Replacement trials on an antibody Fv against ribosomal protein eL18

The target was large ribosomal subunit protein eL18 from Methanosarcina acetivorans.

Target sequence (residues unprefixed): MGKKSLVKLTRKTNPRIVSLILTLKERANGDSAPIWKDIAKRLEAPSRNYAAVNISKINRHTAEDDVLLIPGKVLGAGLLDHPVTIAALTFSDSAFEKITEAGGKCLSLEEIMEANPKGSGIRIFR

Starting Fv (heavy chain H:, light chain L:, each numbered sequentially): VH: EVQLVQSGAEVKKPGSSVKVSCKASGGTFSRSRISWVRQAPGQGLEWMGGILLIIGDTNYAQKFQGRVTITADESTSTAYMELSSLRSEDTAVYYCARRVRIDDRIELSWGQGTLVTVSS VL: NFMLTQPHSVSESPGKTVTISCTRSSGKISKYDLYWYQQRPGSAPTTVIYRASNLHSGVPDRFSGSIDSSSNSASLTISGLKTEDEADYYCQSFDGKVQTSVFGGGTKLTVL

Predicted starting complex, target first:
């Protein structure tokens, strides 16, 4: 982890985000998985710049069993008509319900790192 | 061309276990969902469970929870279904099925089936 | 838990149109993924329809799928019926609450 990243990390006030960024960087090095470094860099940015993605956008750009990583929040607007696995920082209650009703699954970023340490086959979605 | 080749027929005694293999050729194995479906003689299709390989997530039908284990070996592109505590009513043809997205389409292919006969 | 109910059998003459229904007992059928499969005698199933209405590769366009929300059912429609269409047909849907899948009981199509 470079010196500029350490400075950005010390500016974060949310301990979950700090812990998550450190875990992502550790996993990226340990498993030679650059996806986690990319996500860590995105989370070092101000929280107002995090992704906010509606169900409708997910529905238009995915197919059954796609696995997405959203570095931000999933919002509940629209319909979802097929199963998608989504890892995100947060889900609105409506988004959580729509994803699970369509047969998909909601994961934390920590959970998807544990499930797929190399990050292969995961699509980053913004 | 995606092909699923399953292991050969087996005859088992009640109380034993069976492990059926399903080898995939063509396409990307690691991005697939592998499902296991059985069909007793003269009966319909019955979903047993599946695994989404991208995250290693398994789901099982309630009827088989505790008796079925679905695993995969990515190095050999092979999925496995193990069913324990076999009974005569487990006599069936066991199918694997592979679902994967290719571009904007879903491909869902079926193996040839494996007959498992459970008899004393 | 839910069930998918299909008629046990349907029959129709070559060149005609047949519709096979699949009714979901609980939960809105339109909210869940839905597939149709064909199984000819002595053969493994093959996939006909994914996501309720999309044709699987290689399936003739005389096959179609639809949803009727008012009856909470899906339909597989086969027009221009051919003798090779004689098979068992199964629908499959998902139970989001327990993350499991369910097949319908199957429909034997006879082409007379």
């Amino acid at each position: 982890m470079g010196k500029k990243s350490l400075v950005k990390l010390t500016r974060k006030t949310n301990p979950r985000i700090v812990s998550l960024i450190l875990t992502l960087k550790e996993r990226a090095n340990g498993d030679s998985a650059p996806i986690w470094k990319d996500i860590a860099k995105r989370l070092e940015a101000p929280s107002r710049n995090y992704a906010a993605v509606n169900i409708s956008k997910i529905n238009r750009h995915t197919a059954e069993d796609d696995v997405l990583l959203i570095p931000g929040k999933v919002l509940g607007a629209g319909l979802l008509d097929h199963p998608v696995t989504i890892a995100a920082l947060t889900f609105s209650d409506s988004a959580f319900e729509k994803i699970t009703e369509a047969g998909g699954k909601c994961l934390s970023l920590e959970e998807i790192m544990e499930a797929n340490p190399k990050g292969s086959g995961i699509r980053i979605f913004r | 061309e995606v092909q699923l080749v399953q292991s050969g027929a087996e005859v088992k005694k009640p109380g034993s276990s069976v492990k059926v293999s399903c080898k995939a050729s063509g396409g990307t194995f690691s991005r697939s969902r592998i499902s296991w479906v059985r069909q007793a003689p003269g009966q319909g299709l019955e979903w047993m469970g599946g695994i989404l390989l991208i995250i290693g997530d398994t789901n099982y039908a309630q009827k088989f929870q505790g008796r079925v284990t679905i695993t995969a070996d990515e190095s050999t592109s092979t999925a496995y279904m193990e069913l324990s505590s076999l009974r005569s009513e487990d006599t069936a043809v066991y199918y694997c099925a592979r679902r994967v997205r290719i571009d904007d389409r879903i491909e869902l292919s079926w193996g040839q089936g494996t007959l498992v006969t459970v008899s004393s | 838990n839910f069930m998918l109910t299909q008629p046990h059998s349907v029959s129709e003459s070559p060149g005609k149109t047949v519709t096979i229904s699949c009714t979901r007992s609980s939960g809105k059928i339109s909210k869940y993924d839905l597939y149709w499969y064909q199984q000819r005698p002595g053969s493994a199933p093959t996939t006909v329809i994914y996501r309720a209405s999309n044709l699987h590769s290689g399936v003739p366009d005389r096959f179609s799928g639809s949803i009727d929300s008012s009856s909470n059912s899906a339909s597989l429609t086969i027009s221009g019926l051919k003798t090779e269409d004689e098979a068992d047909y199964y629908c499959q849907s998902f139970d989001g609450k327990v993350q499991t899948s369910v097949f319908g009981g199957g429909t034997k199509l006879t082409v007379l």

All structures and binding changes were computed predictions, and none was checked by experiment.

Trial 1 made L:G96->K / L:Q99->R / L:S101->W in CDR-L3, and predicted affinity rose. L:K96 rested on target A102, where glycine had only grazed the surface, and L:W101 reached E64, which serine had not. L:R99 moved a backbone hydrogen bond from G104 to G103 and lay against K105 despite their shared charge. The larger side chains may together have outweighed the CDR-L1 contacts lost at E101. This became the working design.

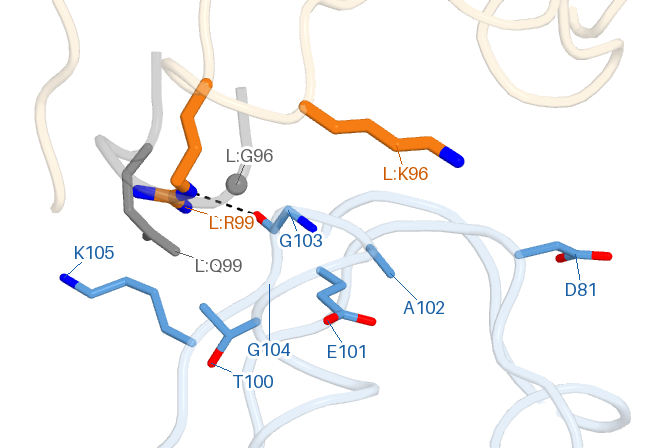
L:Q99->R and L:G96->K beside target A102, G103, G104 and K105, with old side chains gray, new ones orange and target residues blue. Throughout, dashed lines are the polar contacts of just the one model drawn; some don't hold up in repeat predictions, and the text doesn't count them.

Trial 2, H:I54->V / L:Y32->K / L:R99->Y / L:W101->G, was predicted to bind worse and was dropped. H:V54 kept its hold on V67, and L:K32 formed a salt bridge with D81. However, L:Y99 exchanged the G103 hydrogen bond for one to D65, and L:G101 left E64. The CDR-L3 changes may have cost more than the others supplied.

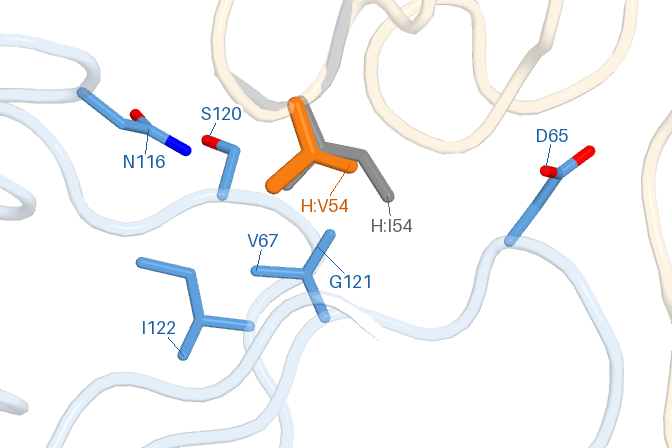
H:I54->V near target V67, N116 and G121.

In trial 3, H:I55->W / L:D33->A / L:R99->N made predicted affinity fall steeply. The complex could not be modelled reliably, leaving the new contacts unknown. H:I55 in CDR-H2 had nestled against V67, T85 and A115, where tryptophan may be too bulky, and asparagine may lack the reach of L:R99. Nothing was kept.

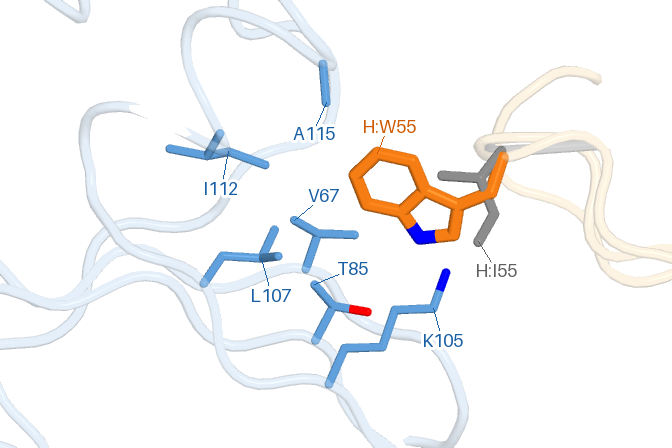
H:I55->W near target V67, T85 and A115, with the old binder overlaid on the new pose.

Trial 4 introduced H:L53->T / L:D33->N / L:K96->A / L:W101->S, which was predicted to be tolerated. The first two positions had little or no target contact before or after. Alanine still touched A102, suggesting that the charge of L:K96 was unnecessary, and losing the tryptophan's contact with E64 carried no net cost in this combination. The working design stood.

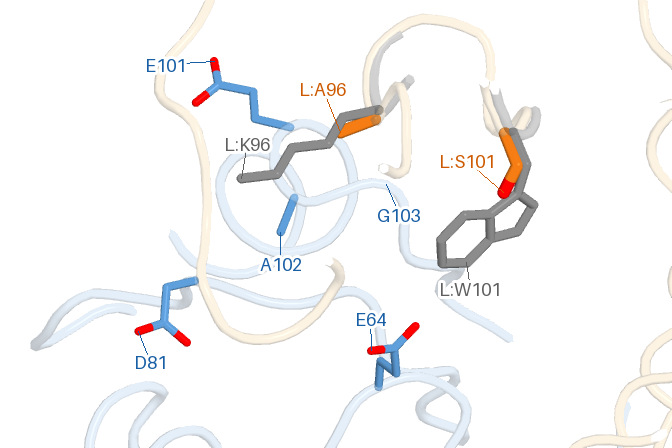
L:K96->A and L:W101->S with target E64 and A102.

With H:L52->K / H:R99->K / L:Y32->N in trial 5, predicted affinity fell. H:K52 added a salt bridge to D65 and a hydrogen bond to T85, while L:N32 bonded to D81. In CDR-H3, H:K99 preserved the salt bridges to E64 and D65 but lost arginine's packing and backbone hydrogen bond at E64. Charge alone may not substitute for the broad guanidinium group. The set was discarded.

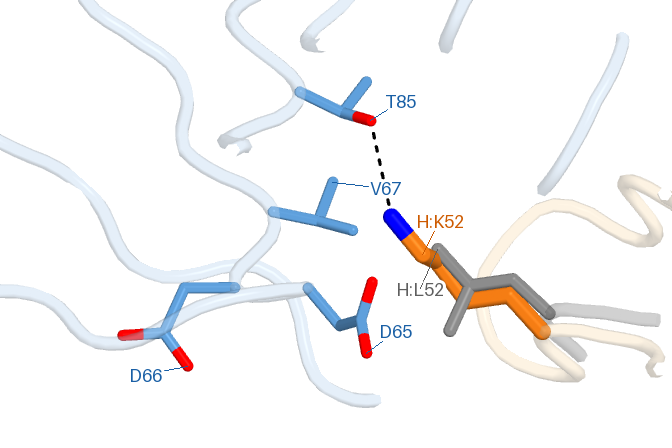
H:L52->K beside target D65, V67 and T85.

Trial 6, H:D57->Q / L:Y35->N / L:K96->R, was predicted to be severely damaging and was not kept. Neutral glutamine gave up the salt bridge from H:D57 to K105, and L:N35 lost tyrosine's faint contact with E64. L:R96 gained a hydrogen bond to the D81 backbone. Removing the acid opposite K105 was a plausible cause, though it was not tested alone.

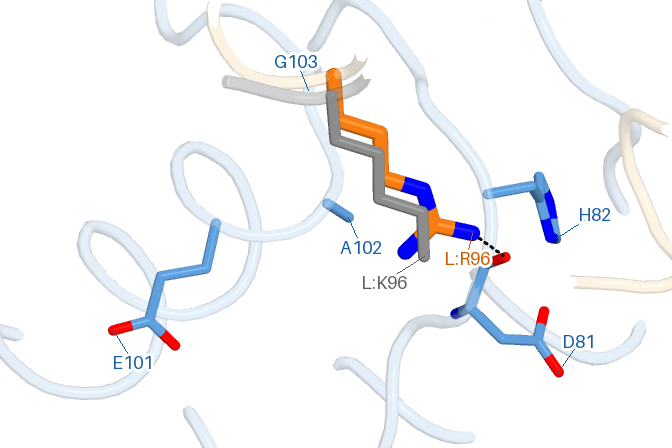
L:K96->R among target D81, A102 and G103.

Trial 7 combined H:I54->N / H:D57->W / L:R51->F and was predicted to bind far worse. No dependable pose emerged. The replacements put a polar side chain where H:I54 had met hydrophobic V67 and again removed the partner of K105, either of which could have mattered. L:R51 had only brushed A63 and E64. The working design was unchanged.

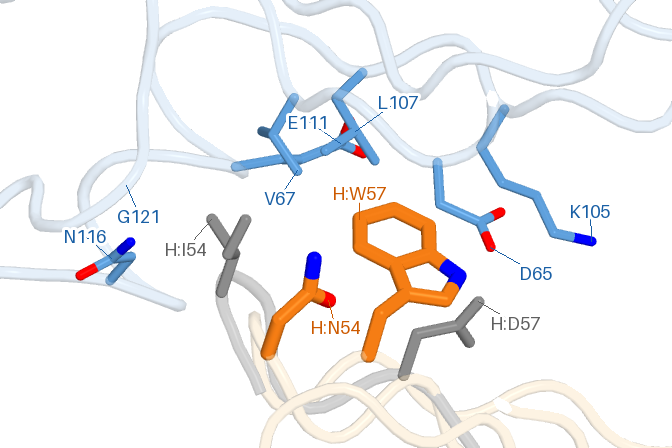
H:I54->N and H:D57->W near target V67, K105 and N116.

After H:I55->F / H:R99->H / L:F94->L / L:K96->L in trial 8, predicted affinity dropped sharply, and the binder's placement was too uncertain to read. Histidine probably could not reproduce the bonds from H:R99 to E64 and D65, and phenylalanine may have crowded the site of H:I55. The light-chain positions had touched P83 and A102. None of this was carried forward.

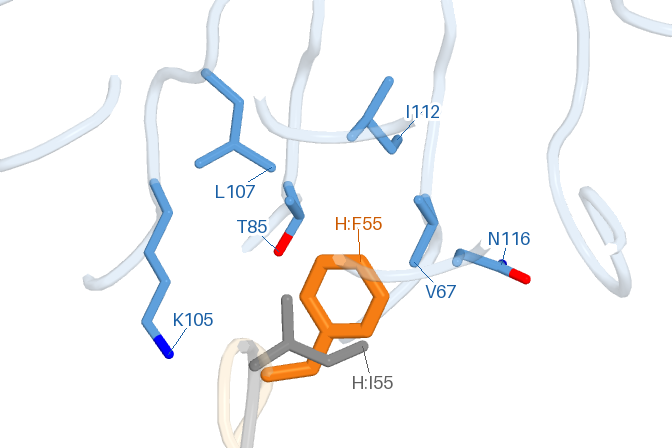
H:I55->F by target V67, T85 and I112, with the old binder superimposed on the new pose.

Trial 9 tested H:I54->N / L:R51->K / L:R99->N / L:W101->D, which was predicted to bind much worse and was rejected. Without a trustworthy structure, only the old contacts offered clues. Asparagine again replaced the hydrophobic partner of V67, the arginine bonded to G103 was gone, and aspartate risked repulsion where L:W101 had met E64.

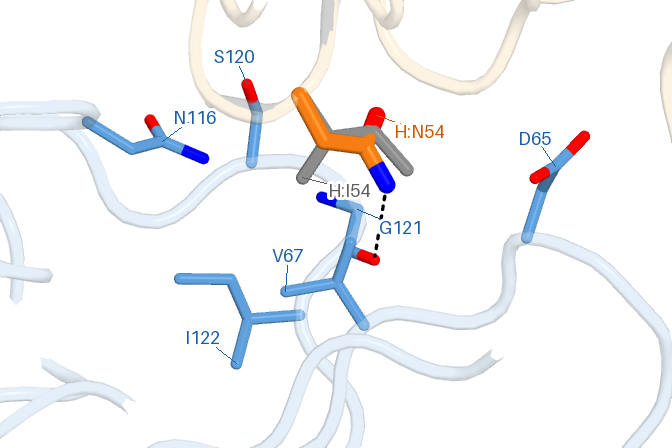
H:I54->N with target V67, N116 and G121.

For trial 10, H:L52->Y / H:D57->W / L:K96->Q, the prediction was a large fall in affinity, with no reliable binding geometry. H:L52 had lain against D65 and L:K96 against A102. Aromatic bulk in CDR-H2 and the loss of the acid facing K105 were possible causes. The working design remained.

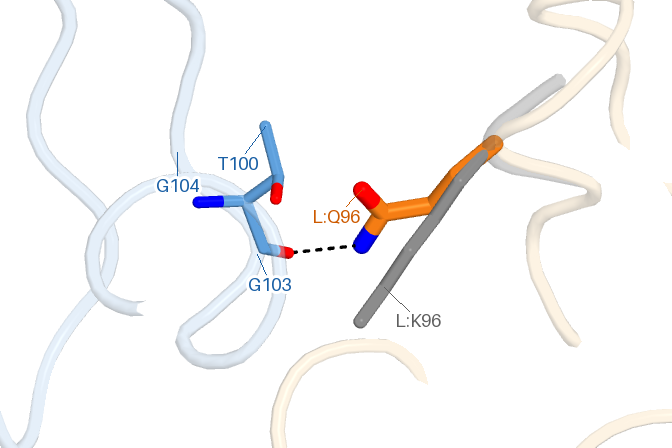
L:K96->Q near target T100, G103 and G104, with the old binder laid over the new pose.

Trial 11, H:T28->S / H:S30->I / H:R31->K / H:I54->V, was predicted to be advantageous. In CDR-H1, H:I30 settled against S120, which serine had scarcely reached, while H:K31 stayed on G121 and H:S28 remained away from the target. H:V54 kept V67 and the backbone hydrogen bond to N116, and added G121. Closer packing on this target loop probably helped. All four replacements entered the working design.

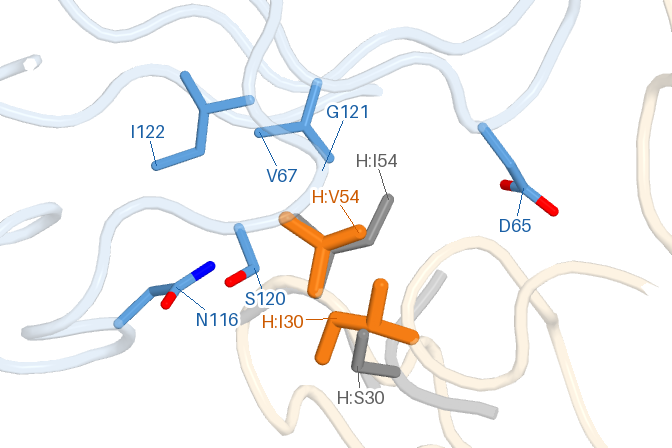
H:I54->V and H:S30->I beside target V67, N116, S120 and G121.

Trial 12 made H:R33->I / L:S30->R / L:Y32->K, and predicted affinity hardly moved. H:I33 still touched D65 but could not form arginine's salt bridge. L:K32 gained a salt bridge to D81 and a hydrogen bond to H82, while L:R30 stayed marginal. Gains and losses may have cancelled, and the set was not adopted.

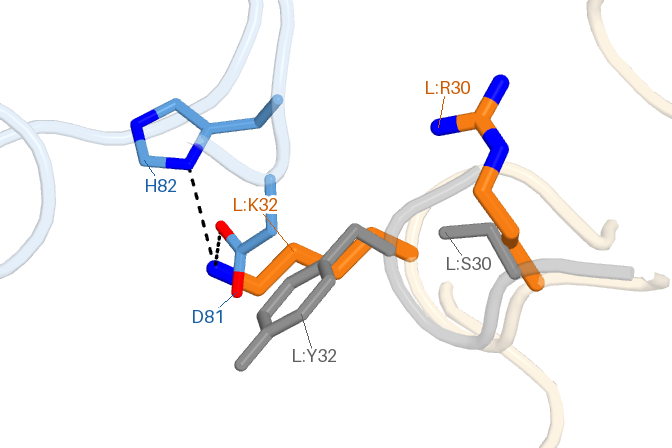
L:Y32->K and L:S30->R facing target D81 and H82.

In trial 13, H:V54->I / L:F94->Y / L:K96->A was predicted to bind about as well as the working design, which was retained. Isoleucine made the same contacts as valine, suggesting that either suited the position. L:Y94 stayed on P83 and added a hydrogen bond to the G103 backbone, whereas L:A96 only skimmed A102 and its neighbors.

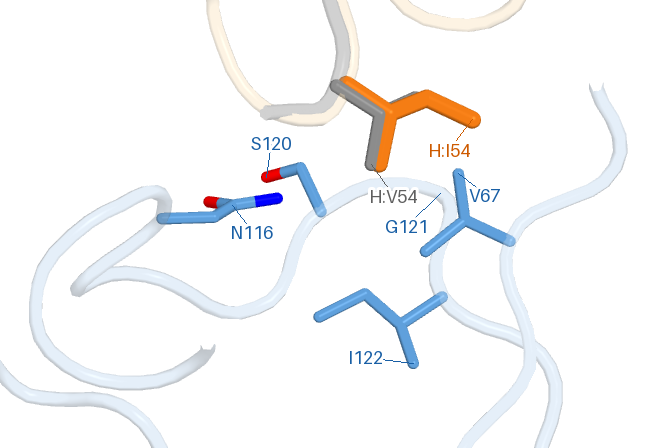
H:V54->I next to target V67, N116 and G121.

Trial 14 introduced L:Y32->E / L:V98->L, and predicted affinity rose. The local contacts did not explain this: glutamate lost tyrosine's hydrogen bond to D81 and its packing on H82, and put a like charge beside D81, while neither L:V98 nor L:L98 engaged the target. Elsewhere, H:D57 gained packing on K105, as did L:Y35 and L:W101 on E64, so the benefit may have been indirect. Both replacements joined the working design.

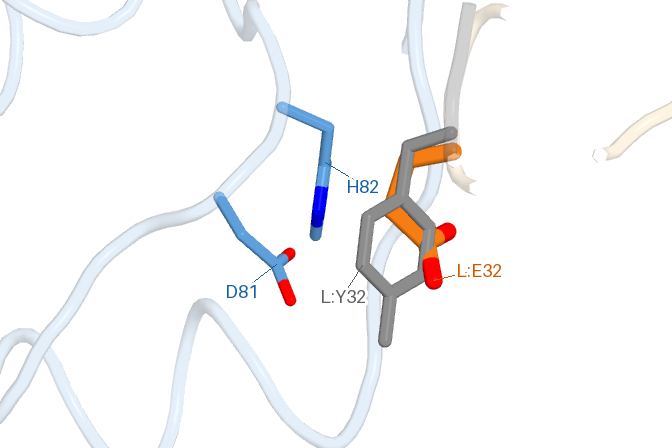
L:Y32->E alongside target D81 and H82.

Trial 15, L:F94->L / L:K96->A, was predicted to be neutral. Leucine took over the contact with P83 and alanine the one with A102, so modest nonpolar side chains seemed sufficient at these CDR-L3 positions. The working design was left as it was.

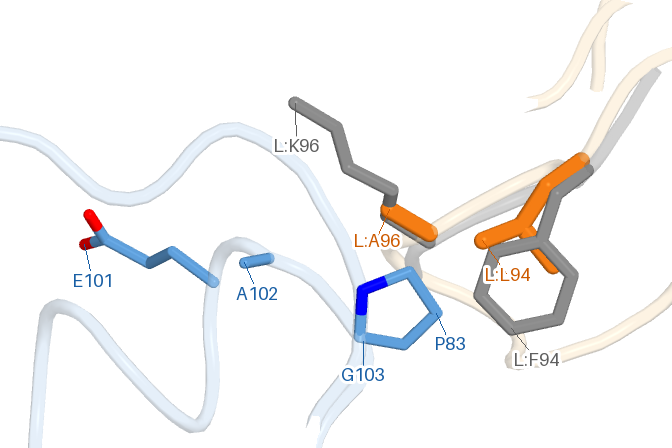
L:K96->A and L:F94->L against target P83 and A102.

With H:R99->K / L:I29->L / L:E32->Y / L:D33->H, trial 16 was predicted to bind worse. L:Y32 recovered its hydrogen bond to D81, L:H33 reached P83, and L:L29 made no contact. As in trial 5, H:K99 kept the salt bridges but lost the packing and the bond to the E64 backbone. That pointed to arginine again, although reversing L:E32 may also have contributed. The set was dropped.

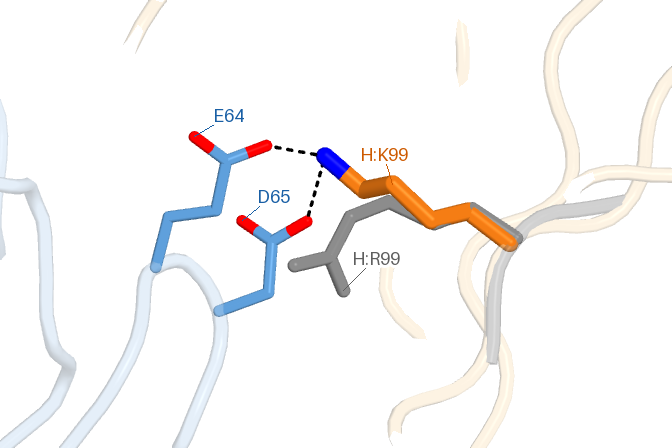
H:R99->K at target E64 and D65.

Trial 17, L:S30->T / L:F94->Y / L:K96->G / L:W101->G, was predicted to be damaging and was not kept. L:T30 lost a faint touch on D81, the CDR-L3 contacts with P83, A102 and E64 disappeared, and H:R99 loosened its grip on E64 and D65. Since L:Y94 had been tolerated earlier, the glycines may have left the loop too flexible.

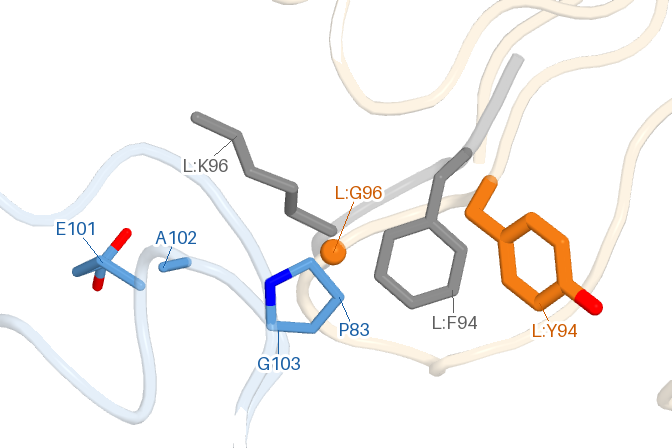
L:K96->G and L:F94->Y near target P83, A102 and G103.

The best design carried the replacements from trials 1, 11 and 14. Its interface was modelled with confidence, and it was predicted to bind far better than the start.

Final sequence: VH: EVQLVQSGAEVKKPGSSVKVSCKASGGSFIKSRISWVRQAPGQGLEWMGGILLVIGDTNYAQKFQGRVTITADESTSTAYMELSSLRSEDTAVYYCARRVRIDDRIELSWGQGTLVTVSS VL: NFMLTQPHSVSESPGKTVTISCTRSSGKISKEDLYWYQQRPGSAPTTVIYRASNLHSGVPDRFSGSIDSSSNSASLTISGLKTEDEADYYCQSFDKKLRTWVFGGGTKLTVL

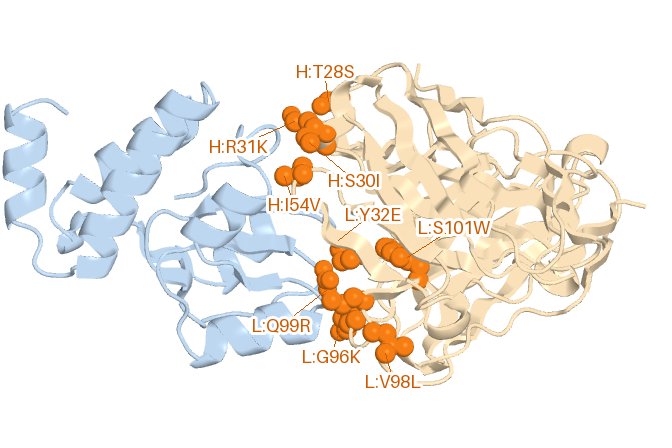
The whole final complex, with the target pale blue, the binder pale orange and side chains that differ from the start as orange spheres.

The predictions favored a binder that met the target's acidic E64, D65 and D66 loop with arginines, at H:R33, H:R99 and H:R101. Every set that replaced H:R99 fared worse, even with lysine, whereas H:R33 was exchanged once without net cost and H:R101 was never varied. They also favored an acid at H:D57 opposite K105, and branched aliphatic side chains at H:I30, H:V54 (or isoleucine) and H:I55 against S120, G121, V67 and T85. On the light chain, the preferred design had L:R99 bonded to the G103 backbone and L:Y35 and L:W101 against E64, with L:E32 present for no evident chemical reason. L:F94 accepted leucine and L:K96 alanine.

Because replacements always came in groups, the things to avoid remained inferences: aromatics in place of H:I55, asparagine in place of H:V54 or L:R99, loss of the H:D57 charge, and glycine or aspartate in place of L:W101.